Nanobody substitutions at the helical face of a tetratricopeptide repeat protein

A glutamine sat at the heart of this site, offering its polar amide between an arginine-bearing helix and a largely hydrophobic patch. It belonged to the target, a tetratricopeptide repeat-containing protein from a bilaterian animal, possibly represented by a single domain. Nothing here was measured: the structures were predicted, and every verdict on binding was inferred from them.

Target sequence: MEGKELKATLKLARDAIRAKEYKETLKHCKSILKHDKSNYNALVFVGVAAEGLEQPEQAIAAYRKATDIAPEQGLAWQGLCSFYEKADKEAYKADLAMVYEKLMHLCSE

Starting nanobody: EVQLVESGGGLVQTGDSLRLSCAASGSDFDIIAMAWFRQAPGKQRELVARVFSNGTTYYADFAKVRFTISRDTAKQTVYLQMSSLRPEDTAVYYCAVFGRTDNYWGQGTQVTVSS

Structure prediction before any mutation:
Amino acid sequence: MEGKELKATLKLARDAIRAKEYKETLKHCKSILKHDKSNYNALVFVGVAAEGLEQPEQAIAAYRKATDIAPEQGLAWQGLCSFYEKADKEAYKADLAMVYEKLMHLCSE
Amino acid sequence: EVQLVESGGGLVQTGDSLRLSCAASGSDFDIIAMAWFRQAPGKQRELVARVFSNGTTYYADFAKVRFTISRDTAKQTVYLQMSSLRPEDTAVYYCAVFGRTDNYWGQGTQVTVSS
């Protein structure tokens, strides 16, 4: 899966997120990840969908994998930020502080 | 899509204050954070300040004393209050919105501080 097909499938996943259809989101992301297991946007969208399905361990794992793949890109860090802020802030205080510091220095485009 | 409209820039004198505004509008947003960046001629764009959805703020060192970021969640508007302006603050100031699946940037507003 490359080029136009990849772009279209990512768009379908993003549209599904906006419609809060998280199982549909995961279906599209799995299709992408079958071809490219390290696709950054697909992993970010897995994180978002897993959060929406109340699967916090899967969400954090997906976001963290995305930050390993492209630590300079902001969406995965923004996902971790949202996750930690919604969770027990006191339990994730150090993690949240690190994410805020990272986001302070990123130039997102 | 989110649209950003900045306002409040202009020509001022050293020591003056300005308040920049940026209103976000559109049909789609899980907003994580809103921010102001600036770019002076011949320089790279740099963060001025950021505010997260829970109200947490961060400032660049040059902005910590003289600038205040705030947001009005009901209007989806972010503000930058700039005081004690100096010629080195001259730049195009950009509003930015950071979401879960996308980021958005304004067109920028010029701030010029004369000596």
């Amino acid at each position: 899966m490359e080029g136009k097909e990849l772009k279209a499938t990512l768009k379908l996943a993003r549209d599904a997120i906006r419609a809060k259809e998280y199982k549909e989101t995961l279906k599209h992301c799995k299709s992408i990840l079958k071809h490219d297991k390290s696709n950054y946007n697909a992993l970010v969208f897995v994180g978002v969908a897993a959060e929406g399905l109340e699967q916090p361990e899967q969400a954090i794992a997906a976001y963290r994998k995305a930050t390993d793949i492209a630590p300079e890109q902001g969406l995965a860090w923004q996902g971790l930020c949202s996750f930690y802020e919604k969770a027990d802030k006191e339990a994730y205080k150090a993690d949240l502080a690190m994410v805020y510091e990272k986001l302070m220095h990123l130039c997102s485009e | 899509e989110v649209q950003l409209v900045e306002s409040g820039g202009g020509l001022v004198q050293t020591g003056d204050s300005l308040r920049l505004s940026c209103a976000a509008s559109g049909s789609d947003f899980d907003i994580i954070a809103m921010a102001w960046f600036r770019q002076a001629p011949g320089k790279q764009r740099e963060l001025v300040a950021r505010v997260f959805s829970n109200g947490t703020t961060y400032y660049a060192d040059f902005a910590k004393v003289r600038f205040t970021i705030s947001r009005d969640t009901a209007k989806q508007t972010v503000y930058l209050q700039m005081s004690s302006l100096r010629p080195e603050d001259t730049a195009v100031y950009y509003c930015a919105v950071f979401g879960r699946t996308d980021n958005y940037w304004g067109q920028g507003t010029q701030v010029t501080v004369s000596s």

That glutamine, Gln78, initially met the binder's Ile32 in CDR1 and Phe98, Gly99 and Asn103 in CDR3. The CDR3 loop also reached the target's Arg14, Ile17, Phe45 and Glu51, while CDR2 covered its Glu85, Tyr100, Leu103 and Met104. Each mutant was made from the working design, meaning the best nanobody so far, and compared with it.

1. I32P and N103E changed the binder's Ile32, which lay against target Gln78, Cys81 and Ser82, and its Asn103, which hydrogen-bonded to Gln78. Predicted binding was weaker. The proline only grazed Gln78, the glutamate rested on target Leu75, and binder Gly99 lost its backbone hydrogen bond to Gln78. A looser hold on the glutamine was the likely cost, though either substitution could have caused it.

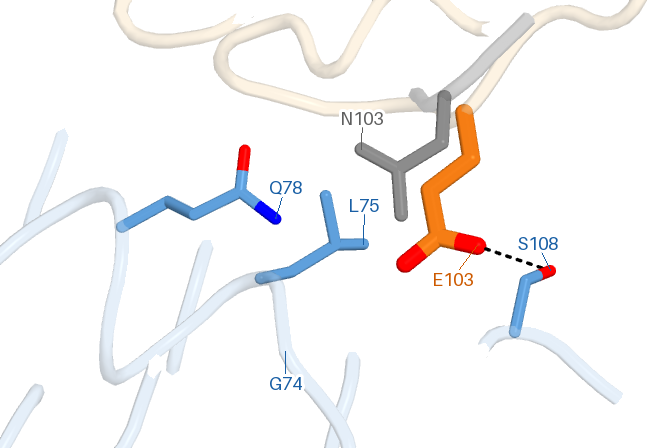
N103E beside target Leu75, Gln78 and Ser108, with the old side chain gray, the new one orange and target residues blue. In every panel, a dashed line is a polar contact in that particular model; some don't hold up in repeat predictions, and the text doesn't count them.

2. In CDR3, T101S replaced a threonine nestled among target Arg14, Ile17 and Phe45, and D102K replaced an aspartate salt-bridged to Arg14. The mutant scored far below the working design. Serine, lacking the methyl group, no longer reached Ile17, and the lysine sat near target Arg18. Lost packing and charge repulsion may both have contributed.

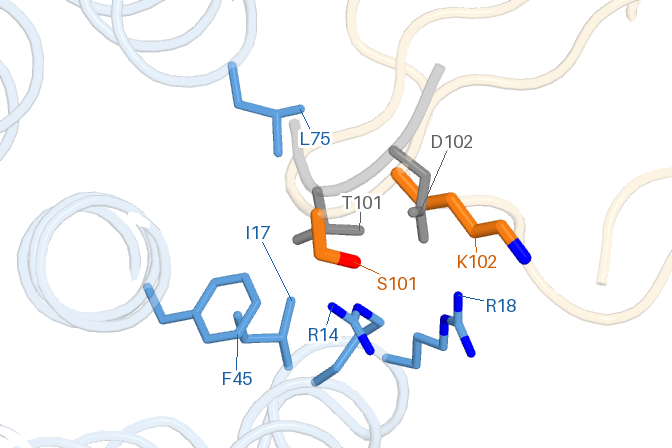
T101S and D102K with target Arg14, Ile17, Arg18 and Phe45.

3. I32L reshaped the CDR1 side chain covering target Gln78, Cys81 and Ser82, while N103F replaced the CDR3 amide bonded to Gln78. The pair weakened predicted binding. Leucine touched only Gln78, and the phenylalanine lay across target Gly74, Leu75 and Gln78. Binder Arg50 gained a hydrogen bond to Gln78, but CDR2 lost bonds to target Glu85 and Tyr100. The ring's added surface apparently could not cover these losses.

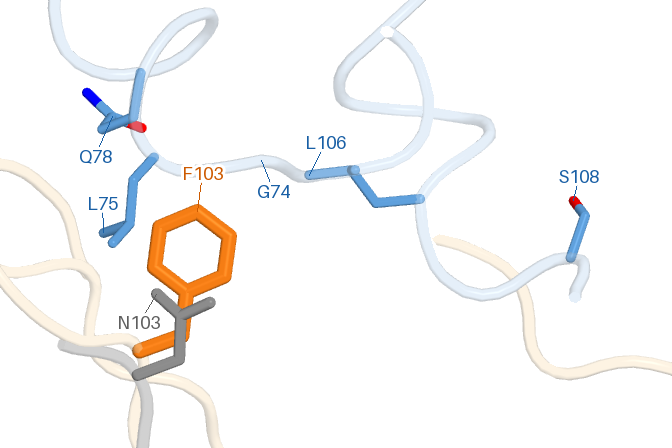
N103F near target Gly74, Leu75 and Gln78.

4. The CDR1 aspartate paired with target Arg18 was changed by D28T, and the CDR3 threonine touching target Arg14, Ile17 and Phe45 by T101N. Predicted binding was much weaker. The nanobody could not be placed reliably, leaving no new contacts to read. Removing a complementary charge and putting an amide against hydrophobic side chains were both plausible causes.

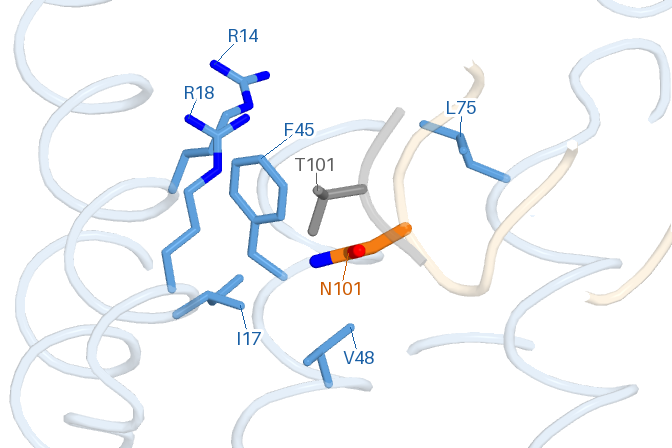
T101N with target Arg14, Ile17 and Phe45.

5. R50A shortened the CDR2 arginine that leaned on target Leu103 and bonded to its backbone, and D102P replaced the CDR3 partner of target Arg14. This mutant fell far below the working design. Its position on the target was uncertain. Alanine may have left a gap, or proline may have distorted the loop.

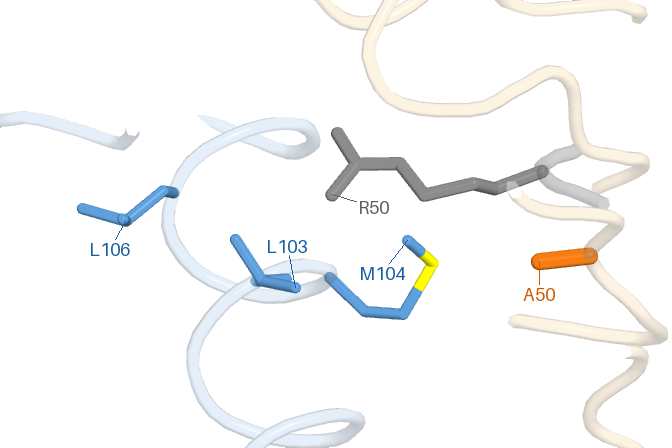
R50A beside target Leu103, Met104 and Leu106.

6. Within CDR2, S53D altered a serine hydrogen-bonded to target Glu85, and Y59L a tyrosine with no consistent target contact. The result scored below the working design. The leucine also stayed clear of the target, but the aspartate put a negative charge beside Glu85. That repulsion probably outweighed a new hydrogen bond from binder Asn54 to the same glutamate.

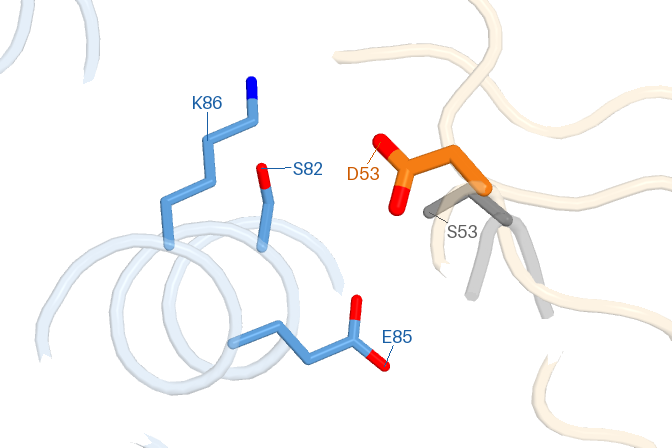
S53D near target Ser82, Glu85 and Lys86.

7. Y58N replaced a CDR2 tyrosine resting on target Met104, and Y104W a CDR3 tyrosine that brushed target Arg18. Predicted binding was stronger, and both substitutions were carried forward. The asparagine still met Met104, while the tryptophan found no lasting partner. Binder Asn54 gained a hydrogen bond to target Glu85, and binder Asp102 lost its salt bridge to Arg14. These contacts did not clearly explain the gain.

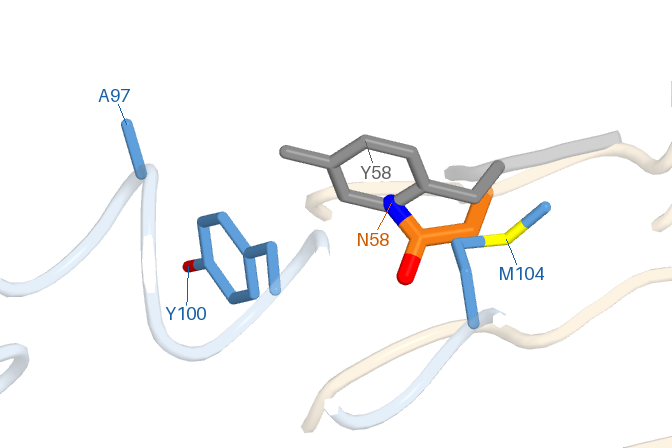
Y58N with target Ala97, Tyr100 and Met104.

8. T56M lengthened the CDR2 residue lying on target Tyr100, and N103L exchanged the CDR3 amide bonded to target Gln78 for a hydrocarbon. Together they scored far below the new working design. No dependable arrangement of the complex emerged. Leucine's inability to make that side-chain hydrogen bond was a reasonable suspect, though the methionine could not be cleared.

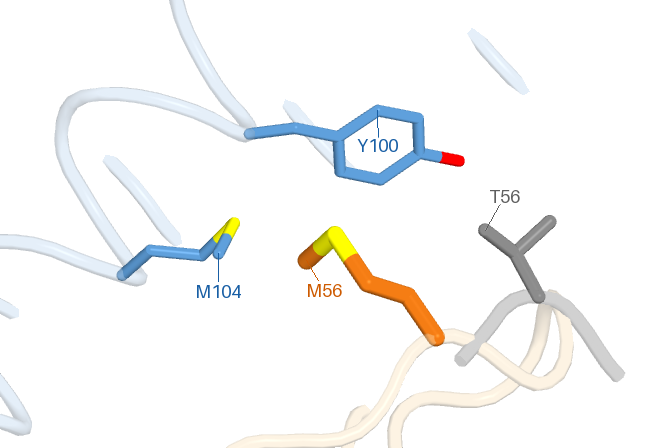
T56M beside target Tyr100 and Met104.

9. R50K changed the arginine bonded to the backbone of target Leu103, and T101S the threonine against target Arg14, Ile17 and Phe45. Predicted binding weakened sharply. The nanobody shifted, with the lysine on target Cys107 and the serine touching only Ile17. Binder Asp30 gained a salt bridge to target Lys86, but framework residues Phe37 and Leu47 came off target Cys107 and Met104, respectively. Even these conservative changes seemed to disturb how the binder was seated.

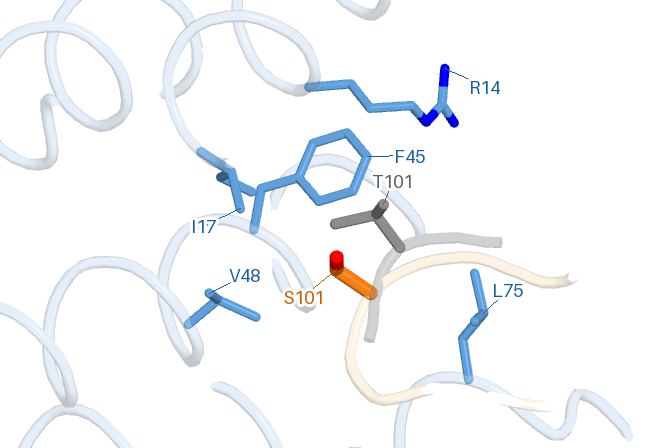
T101S among target Arg14, Ile17 and Phe45.

10. S27V replaced a CDR1 serine just within reach of target Arg18, and F98H the CDR3 ring pressed against target Gln78. The mutant scored far below the working design. Its docking was too uncertain to interpret, although a smaller, more polar ring may have served poorly at the center of the interface.

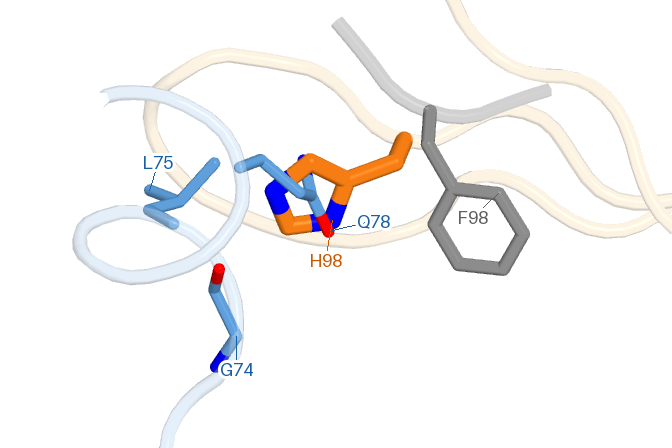
F98H overlaid on the earlier design's pose, with target Gly74, Leu75 and Gln78.

11. T56S trimmed the threonine on target Tyr100, and N103E put an acid in place of the asparagine bonded to target Gln78. Much weaker predicted binding followed. Both new side chains made only glancing contacts, and binder Asp102 regained its salt bridge to target Arg14 without rescuing the design. Glutamate cannot donate a hydrogen bond as asparagine does, which may have mattered here and in the first mutant.

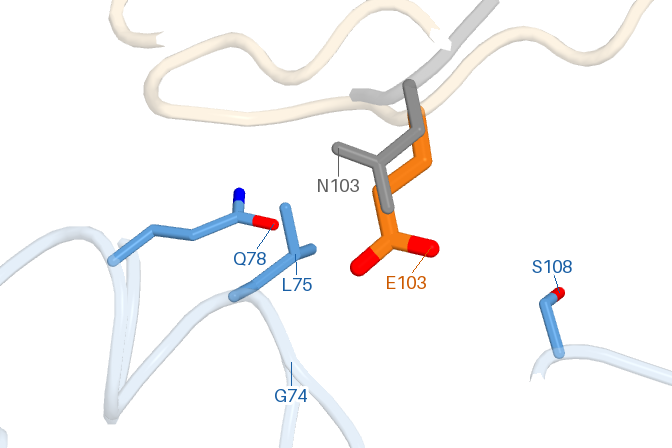
N103E with target Gly74, Leu75, Gln78 and Ser108.

12. I32V shortened the isoleucine then touching target Gln78 and Ser82. R100K accompanied it, at a CDR3 arginine that lay on target Val48 and paired with Glu51, close to Lys86. Predicted binding was essentially unchanged, and the working design was retained. Valine contacted Gln78 and Cys81, and lysine reproduced the arginine's contacts, suggesting that a beta-branched hydrophobe and a long cation were sufficient at these positions.

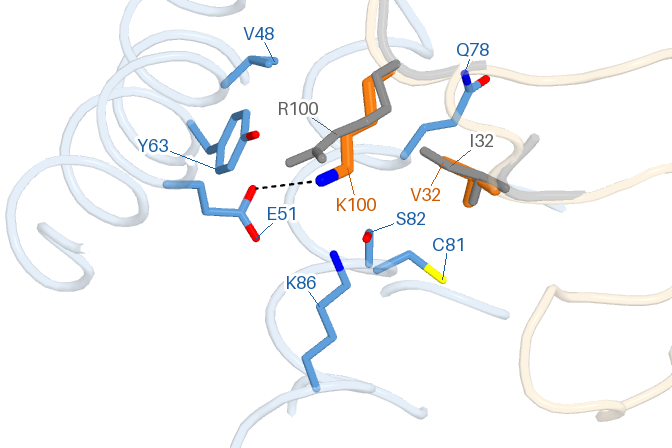
R100K and I32V with target Val48, Glu51, Gln78, Cys81 and Lys86.

13. In CDR2, R50L replaced the arginine on target Leu103, and Y59W a tyrosine that skimmed target Met104. This mutant scored above the working design and took its place. Leucine gave up the backbone hydrogen bond and settled against Met104, while the tryptophan remained peripheral. An uncharged, medium-sized side chain plausibly suited this hydrophobic patch, though the leucine was never introduced alone.

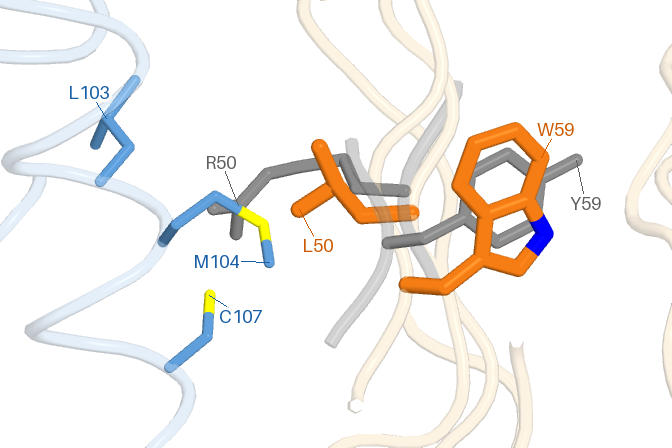
R50L and Y59W beside target Leu103, Met104 and Cys107.

14. F98L changed the CDR3 ring now spanning target Gln78 and Cys107, and T101Y enlarged the threonine on target Arg14, Ile17 and Phe45. The mutant scored about level with the working design and was not kept. Leucine held on to Gln78, and tyrosine to Arg14 and Ile17. Binder Leu50 moved onto Cys107 and binder Phe52 onto target Met104, so repacking may have offset the lost contacts.

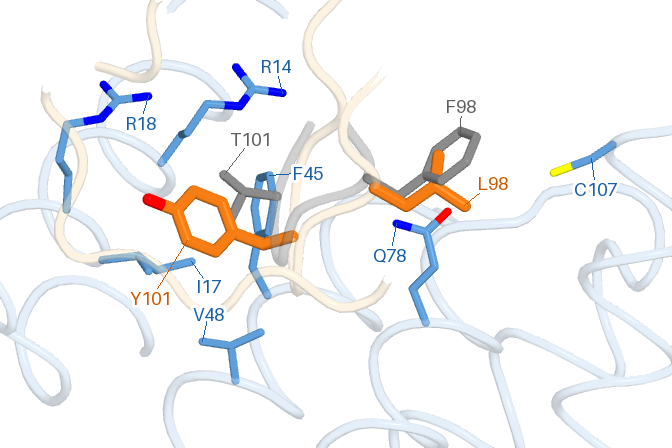
T101Y and F98L with target Arg14, Ile17, Phe45, Gln78 and Cys107.

15. F52L replaced the CDR2 ring set among target Cys81, Tyr100 and Leu103, while N103L replaced the asparagine bonded to target Gln78. Predicted binding was far weaker. The binder's Leu52 fell short of target Leu103, and its new CDR3 leucine made no stable contact. Salt bridges from binder Asp102 to target Arg14 and Arg18 appeared, but apparently could not replace the central packing and hydrogen bond.

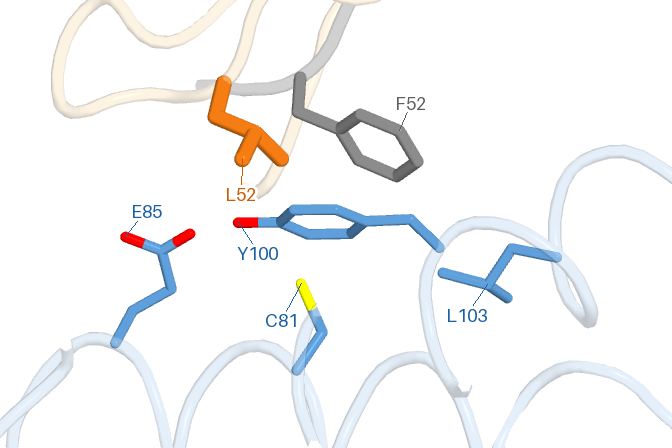
F52L among target Cys81, Glu85, Tyr100 and Leu103.

16. I32E put a charge where isoleucine covered target Gln78, Cys81 and Ser82, and G99A added a methyl to the CDR3 glycine whose backbone bonded to Gln78. The pair scored far below the working design. The backbone bond survived, and the glutamate still touched Cys81 and Ser82, but it left Gln78 and approached target Glu85. Repulsion was a likely cause, perhaps with loop strain from the alanine.

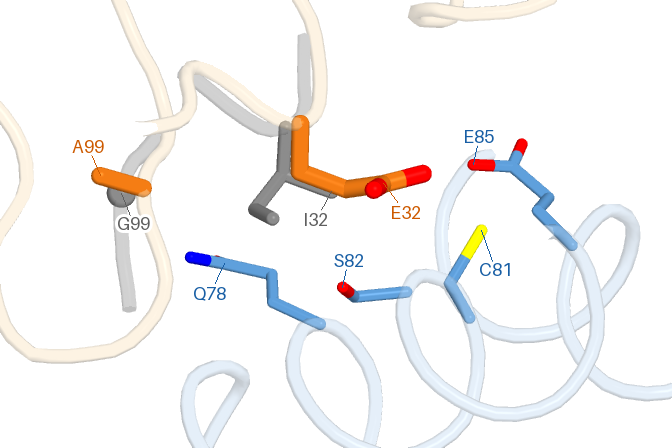
I32E and G99A near target Gln78, Cys81, Ser82 and Glu85.

17. T56K changed the threonine on target Tyr100, and W59Y restored the original tyrosine at the fringe of target Met104. Predicted binding strengthened, making this the working design. Lysine lay against Tyr100 and the tyrosine stayed marginal, so the contacts offered no clear explanation. A long, cationic side chain can sit favorably on an aromatic ring, which was one possibility.

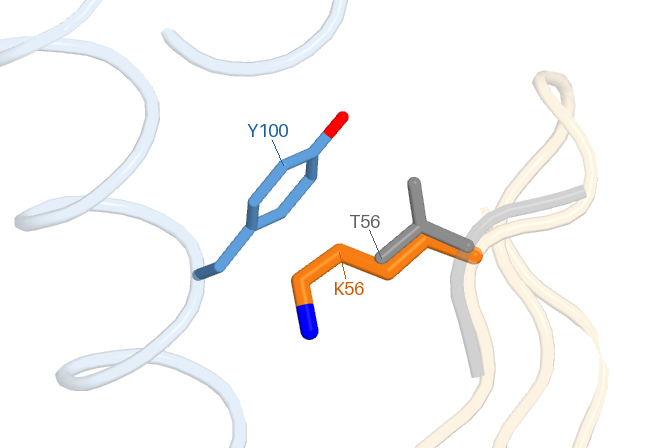
T56K beside target Tyr100.

18. S27Y enlarged a CDR1 serine with no persistent target contact, and N103G removed the side chain bonded to target Gln78. The mutant scored far below the working design. The prediction gave no trustworthy placement. Loss of the amide and added loop flexibility were plausible reasons, although the tyrosine might also have interfered.

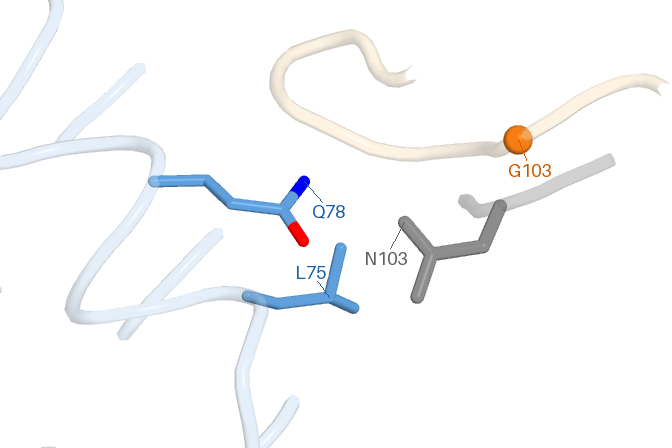
N103G with target Leu75 and Gln78.

The best design overall was mutant 17, which carried R50L, T56K, Y58N and Y104W. Its predicted binding was far stronger than that of the starting nanobody, and its interface was modelled with confidence.

Final nanobody: EVQLVESGGGLVQTGDSLRLSCAASGSDFDIIAMAWFRQAPGKQRELVALVFSNGKTNYADFAKVRFTISRDTAKQTVYLQMSSLRPEDTAVYYCAVFGRTDNWWGQGTQVTVSS

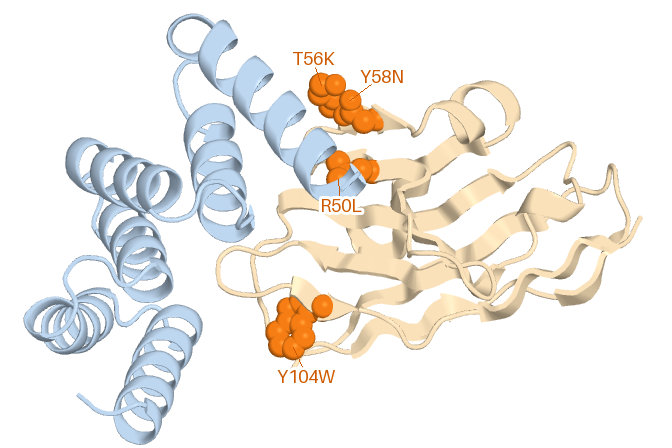
The final complex, with the target pale blue, the binder pale orange and the side chains that differ from the start as orange spheres.

The predictions favored a binder that surrounded target Gln78, using isoleucine or valine at position 32, phenylalanine or leucine at 98, the backbone of Gly99 and the amide of Asn103. Every mutant lacking that asparagine scored lower, although each carried another substitution. Further along CDR3, they favored arginine or lysine at 100 to meet target Glu51, and threonine or tyrosine at 101 against target Arg14 and Ile17.

Over the target's Tyr100, Leu103, Met104 and Cys107, the preferred binder surface combined Phe52 and framework Phe37 and Leu47 with Lys56 and Asn58, and with leucine nearby at 50. Neutral polar residues at binder positions 53 and 54 faced target Glu85. Salt bridges to the target's Arg14 and Arg18 seemed dispensable, since the final design had none. With the caution that all substitutions came in pairs, the predictions argued against acids at binder positions 32 and 53, lysine or proline at 102, serine or asparagine at 101, and anything that loosened the hold on target Gln78.